# Substitutions in a minibinder against a Pseudomonas Knr4/Smi1-like protein

The target is a Knr4/Smi1-like domain-containing protein from Pseudomonas.

Target sequence: MIPFKLSKSDSTIGNSELEYLESVVGRSLPEAFKQFYIKHNGGIPNKDWWDSNDEYEPIRVKKFKAVASENSVDAADTKFLGGCYIFMVKKQVIPKTLLPFAIDDGGNFFCLDLADGNVCFYATDSFDSEKSTTINQTEANRWLAISFETFIENLKDETEIDF

Starting binder sequence: GERKSPRGLTPEERERARRQYKAEYEEHLSPEIKELFIQFLADNGVDAETDEEDERAYRNSYGLLVQFVYLHLRP

Modelled complex:
């Protein structure tokens, strides 16, 4: 079994950048999530497949979003965790309880649920302009894992997946 | 065994929703809007260096198109 790694990580960050992110989302982040970002500030995973082993196809993690080393840059741009949260909540793409931290090949989100620490998949490509905001947000959301740590620990490389 | 798409919609529902958001994008289309969308795609790791890559990127990135519509084309 190969160790989990990210390639093409952004500049290293520490507790102060994560504390700023906590102030942006209005909640403390799980310790495993913070330690992950201190070790790996975004990038491309070498184990990139999630499979719930249910009726749904496996999902590929294209990349983890990064935290910018400068807080004003982080908050201003949707490619970073802070800006993604700020603008996607403001524009009602996501509810305020979800923090996107990674994307699939289609740019849909893997999110940390700030209320309970669970991880979900949030498919914006399932939105329907004839549905209410609440219905779109509910139908886009699919539970994946009880915690960020469990999510990371169960990512697999392509050779381990039964497509 | 066939497994369901992780996105939760049937193929027909997904195609209808995609047409709706694509039409909204096209209604607002200008050189400036196209530049913003291409940059948004690039920021999300979707790089369109060729015409073939452009077409494949648009087909496979409707989640990003939806996000773009909400971020830039709605109040």
């Amino acid at each position: 079994m190969i160790p989990f790694k990210l390639s093409k990580s952004d500049s290293t960050i520490g507790n102060s950048e994560l504390e700023y992110l906590e102030s942006v989302v209005g909640r403390s982040l799980p310790e495993a999530f913070k330690q992950f970002y201190i070790k790996h500030n975004g990038g491309i995973p070498n184990k990139d497949w999630w499979d719930s082993n249910d009726e749904y196809e496996p999902i590929r993690v294209k990349k983890f979003k990064a935290v910018a080393s400068e807080n004003s840059v982080d908050a201003a741009d949707t490619k970073f965790l802070g800006g993604c949260y700020i603008f996607m909540v403001k524009k009602q793409v996501i509810p305020k309880t979800l923090l996107p931290f990674a994307i699939d090949d289609g740019g849909n989100f893997f999110c940390l649920d700030l209320a309970d620490g669970n991880v979900c998949f949030y498919a914006t490509d399932s939105f329907d302009s004839e549905k209410s905001t609440t219905i779109n947000q509910t139908e886009a959301n699919r539970w994946l894992a009880i915690s960020f740590e469990t999510f990371i620990e169960n990512l697999k490389d392509e050779t381990e997946i039964d497509f | 065994g066939e497994r369901k798409s992780p996105r939760g919609l049937t193929p027909e529902e997904r195609e209808r929703a995609r047409r709706q958001y694509k039409a909204e994008y096209e209604e607002h289309l200008s050189p400036e809007i196209k530049e913003l969308f291409i940059q948004f795609l690039a920021d999300n790791g979707v790089d369109a260096e060729t015409d073939e890559e452009d077409e494949r990127a648009y087909r496979n990135s409707y989640g990003l198109l939806v996000q773009f519509v909400y971020l830039h084309l709605r109040p």

Nothing here was measured: every structure and outcome is a computed prediction.

## N60H + V66H

With N60H + V66H, predicted binding is essentially unchanged, and the starting design remains the incumbent. Binder position 60 grazes target Asp105 and Gly106 either way. In helix 4, Val66 rests against target Thr124 and Phe127, whereas His66 hydrogen-bonds to the Thr124 backbone and leans on Asp125, possibly an even trade.

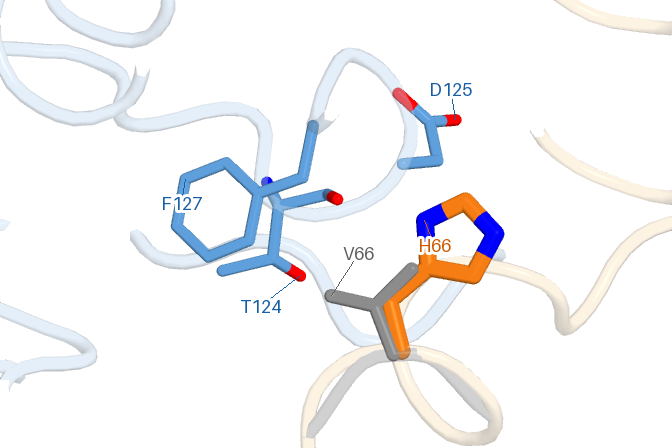
V66H, with the old side chain gray, the new one orange, and target Thr124, Asp125 and Phe127 blue. Here and below, any dashes link polar atoms that lie close in one sampled model; the text goes by what most predictions agree on, which may be fewer bonds.

## P6R + H72F

The calculation has no clear preference for P6R + H72F, so the incumbent stays. The binder's loop residue Pro6 touches target Ile59. Arg6 keeps that contact and reaches further, adding a salt bridge to target Asp54 and hydrogen bonds to Ser52 and Arg142. Binder position 72 makes no lasting contact. A busier interface need not rank higher.

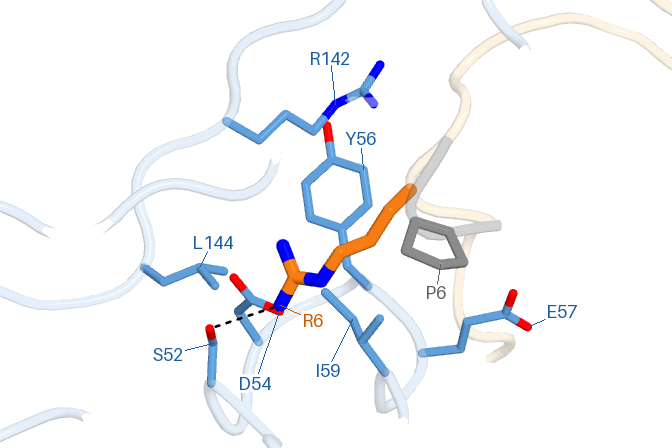
P6R among target residues including Ser52, Asp54, Ile59 and Arg142.

## R16Y + G63H

R16Y + G63H is strongly disfavored and is dropped. In the incumbent, binder Arg16 forms a salt bridge with target Asp128, and the Gly63 backbone hydrogen-bonds to target Thr124. The mutant cannot be placed reliably on the target, so its contacts are unknown. Lost charge pairing, crowding by histidine, or both could be responsible.

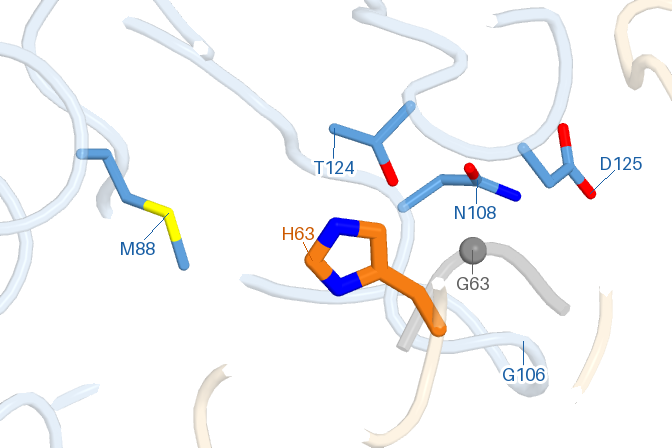
G63H with target Met88, Gly106, Asn108, Thr124 and Asp125.

## R7S + A17L

Predicted binding is improved by R7S + A17L, which becomes the incumbent. Shortening the binder's loop residue Arg7 removes its salt bridge to target Asp125, while neighboring Pro6 gains contacts with target Phe121 and Arg142. In helix 1, Ala17 hardly reaches the target, but Leu17 settles against its Ser126 and Asp128. Fuller packing may explain the gain, although neither substitution is tested alone.

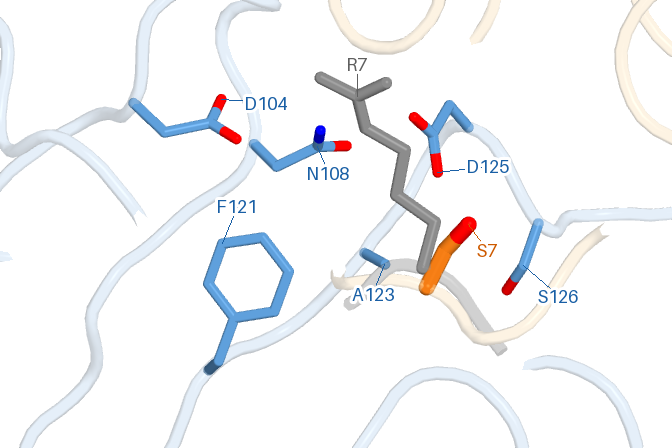
R7S near target Phe121, Ala123, Asp125 and Ser126.

## L9F + G63Q

L9F + G63Q reduces predicted binding and is discarded. Binder Phe9 meets target Ser126 just as leucine does. Gln63 puts a side chain against target Gly106, Asn108 and Asp125, and the backbone hydrogen bond between binder Leu64 and target Gly106 disappears. The added bulk may be holding the backbones apart.

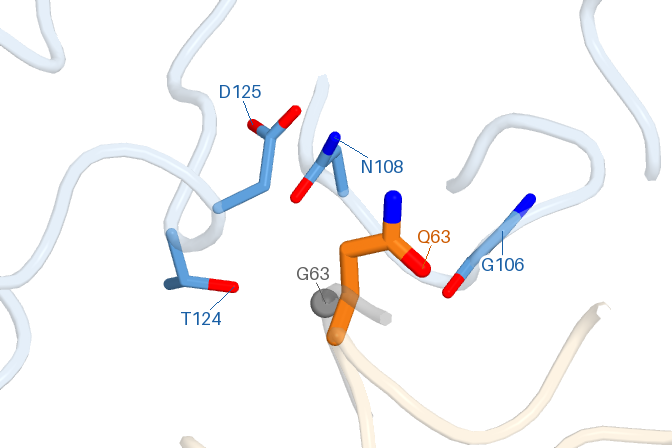
G63Q with target Gly106, Asn108, Thr124 and Asp125.

## D43G + L71R

D43G + L71R leaves predicted binding about the same and is not kept. Removing binder Asp43 takes a negative charge away from target Asp77 but sacrifices packing against Lys79. Binder Leu71 touches target Thr78, Phe87 and Met88, of which Arg71 retains only Phe87. Relieved repulsion and lost packing might cancel.

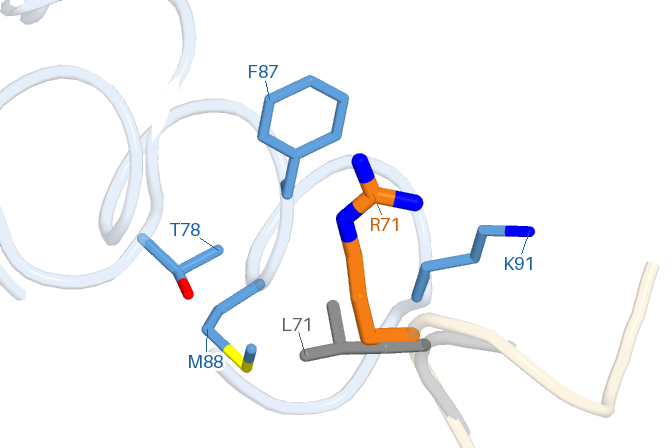
L71R with target Thr78, Phe87, Met88 and Lys91.

## L9V + R14K

L9V + R14K is neither favored nor disfavored, and the incumbent holds. Binder Val9 preserves leucine's contact with target Ser126. Lys14 forms a salt bridge with target Asp125, which Arg14 only skims, but binder Glu13 now lies near the like-charged target Asp128, perhaps offsetting any benefit.

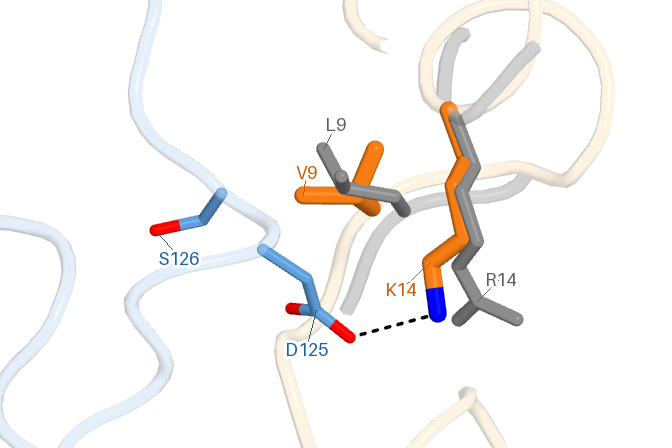
L9V + R14K beside target Asp125 and Ser126.

## S61Y + G63N

The calculation disfavors S61Y + G63N, and it is set aside. Neither serine nor tyrosine at binder position 61 engages the target consistently. Asn63 presses against target Gly106 and Asp125 but lacks glycine's backbone hydrogen bond to Thr124. Binder Leu64 again loses its bond to target Gly106, suggesting that space at position 63 is tight.

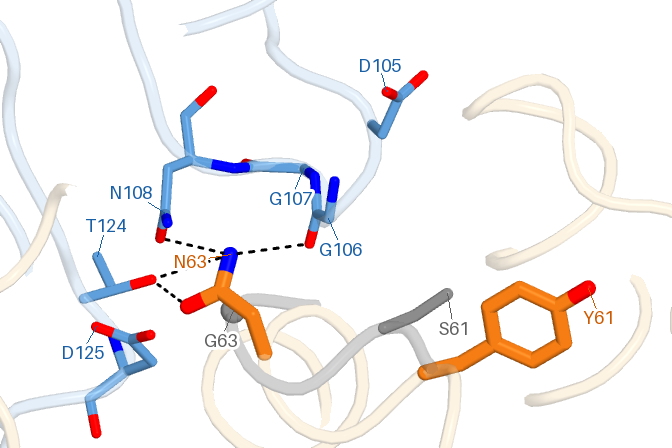
S61Y + G63N near target Asp105, Gly106, Thr124 and Asp125.

## Y21T + L64T

Predicted binding is effectively unchanged by Y21T + L64T, so neither is carried forward. Binder Tyr21 contacts target Phe127 and Ser129, and threonine gives up both. Binder Thr64 loses leucine's packing against target Gly107 but preserves the backbone bond to Gly106, which may matter more than the side chain.

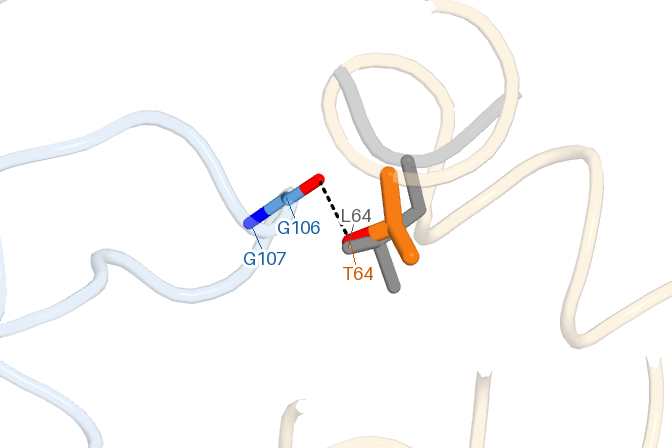
L64T beside target Gly106 and Gly107.

## Y58M + Y62L

Y58M + Y62L is favored by the calculation and joins R7S + A17L in the incumbent. Binder position 58 has no persistent contact before or after, and Leu62 lies against target Asp125 as tyrosine does, so the direct contacts do not explain the gain. Elsewhere, binder Ser7 and Leu9 now engage target Asp125, and Tyr21 moves its hydrogen bond from the backbone of target Ser129 to that of Phe127. The binder may be sitting slightly differently.

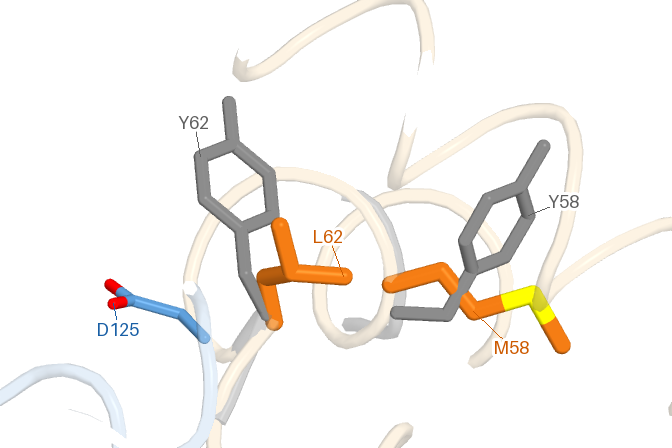
Y58M + Y62L with target Asp125.

## L17I + Y70F

L17I + Y70F makes little difference to predicted binding and is not adopted. Binder Leu17 spans target Ser126, Phe127 and Asp128, while Ile17 keeps only Ser126. Binder Phe70 matches tyrosine's contacts with target Val93 and Phe127, suggesting that this nonpolar patch uses the ring and can do without the hydroxyl.

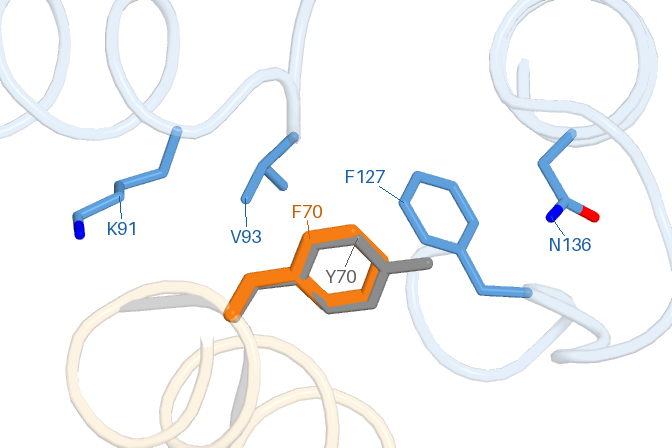
Y70F with target Lys91, Val93, Phe127 and Asn136.

## Q20Y + R74N

For Q20Y + R74N, predicted binding is about level with the incumbent, which stays. Binder Gln20 only brushes the target, whereas Tyr20 lies against its Ser129. Binder Asn74 still hydrogen-bonds to target Lys91 but loses arginine's bond to Ser129. Both positions appear tolerant.

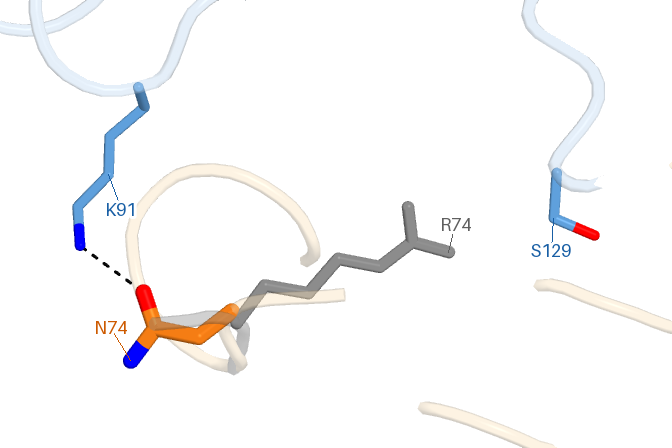
R74N with target Lys91 and Ser129.

## G8I + S61H

Predicted binding is reduced with G8I + S61H, and the incumbent is retained. Binder Gly8 lightly touches target Tyr56, while Ile8 reaches Glu139. Binder His61 exchanges serine's packing against target Gly106 for a hydrogen bond to the Asp105 backbone, and binder Leu9 loses target Asp125. Larger residues may strain these loops, but the contacts give no clear cause.

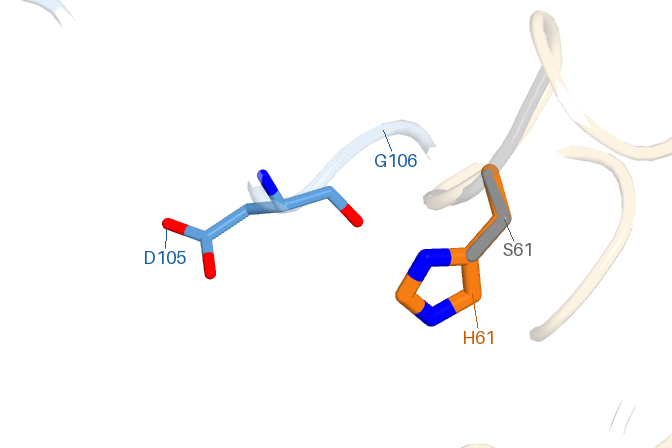
S61H beside target Asp105 and Gly106.

## Y21I + L64D

Y21I + L64D is roughly neutral in the calculation and is not kept. Binder Ile21 loses tyrosine's hold on target Phe127, perhaps compensated by new hydrogen bonds from binder Gln20 to target Asp128 and Ser129. Like threonine earlier, binder Asp64 gives up target Gly107 while maintaining the backbone bond to Gly106.

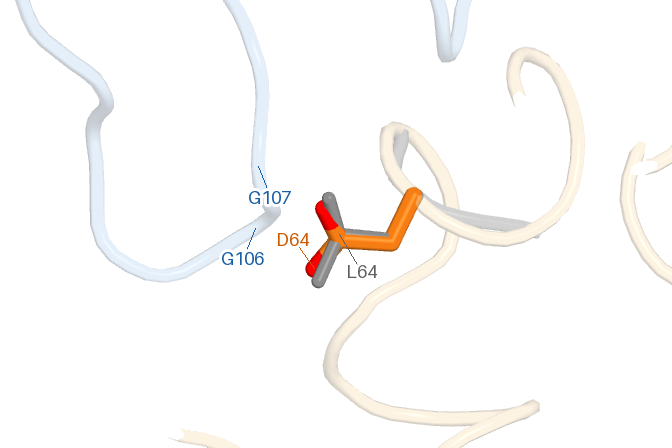
L64D beside target Gly106 and Gly107.

## G63N + V66F

G63N + V66F sharply reduces predicted binding and is rejected. Binder Phe66 retains valine's partners, target Thr124 and Phe127. Asn63 hydrogen-bonds to the backbone of target Gly106 and Gly107, but glycine's own backbone bonds vanish, as does the bond from binder Leu64 to target Gly106. Enlarging two residues about a helical turn apart may overcrowd this surface.

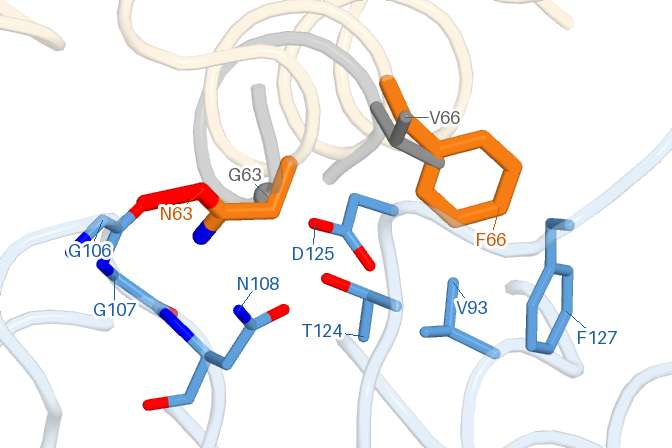
G63N + V66F near target Gly106, Gly107, Thr124 and Phe127.

## R16V + V46R

R16V + V46R is disfavored, leaving the incumbent in place. Binder Val16 cannot form arginine's salt bridge to target Asp128, and binder Gly63 loses its backbone bond to target Gly106. Binder position 46 only skirts target Lys62 either way, though arginine brings a like charge. The missing salt bridge is a plausible cause, but its effect is not isolated.

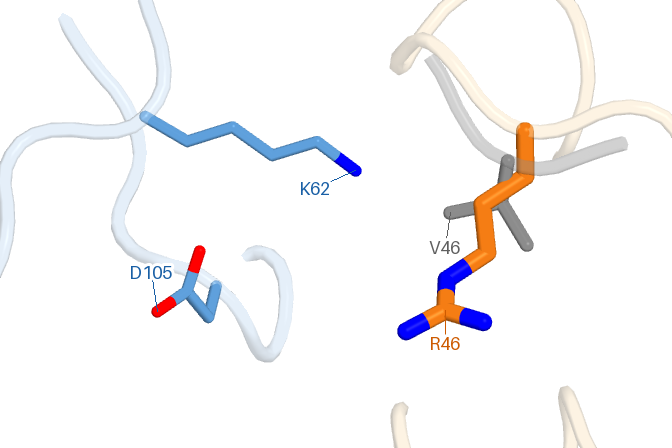
V46R with target Lys62 and Asp105.

## R7S + A17L + Y58M + Y62L

The best design of the series carries these four substitutions, and its predicted binding is greatly improved over the start.

Final binder sequence: GERKSPSGLTPEERERLRRQYKAEYEEHLSPEIKELFIQFLADNGVDAETDEEDERAMRNSLGLLVQFVYLHLRP

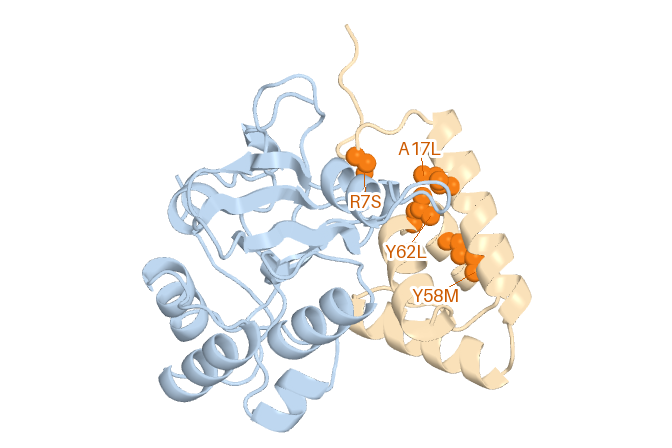
The final complex, with the target pale blue, the binder pale orange, and the side chains of R7S + A17L + Y58M + Y62L as orange spheres.

## What this target wants from a binder

The predictions favor a close approach of binder helix 4 to target Gly106 and Thr124, with glycine at position 63. Every mutant replacing that glycine is disfavored, though each carries a second substitution. Binder position 64 tolerates leucine, threonine or aspartate, all with the backbone bond intact.

Further along the helix, the favored design uses Gln67 to hydrogen-bond with target Gly107 and Thr124, although this glutamine is never varied. Binder Val66, an aromatic ring at 70 and Leu71 cover a largely nonpolar target surface including Phe87, Met88, Val93 and Phe127. Binder Arg3 and Lys4, also untested, hold the target's acidic loop from Asp51 to Glu57.

Around target Asp125 to Asp128, the calculation favors a binder with positively charged Arg16, small Ser7 paired with an aliphatic residue at 17, and Leu62 paired with Met58. It argues against bulk at 63, against the pairs that remove Arg16, and against enlarging loop positions 8 and 61 together. Extra side-chain contacts appear to be poor compensation for lost backbone hydrogen bonds at the start of helix 4.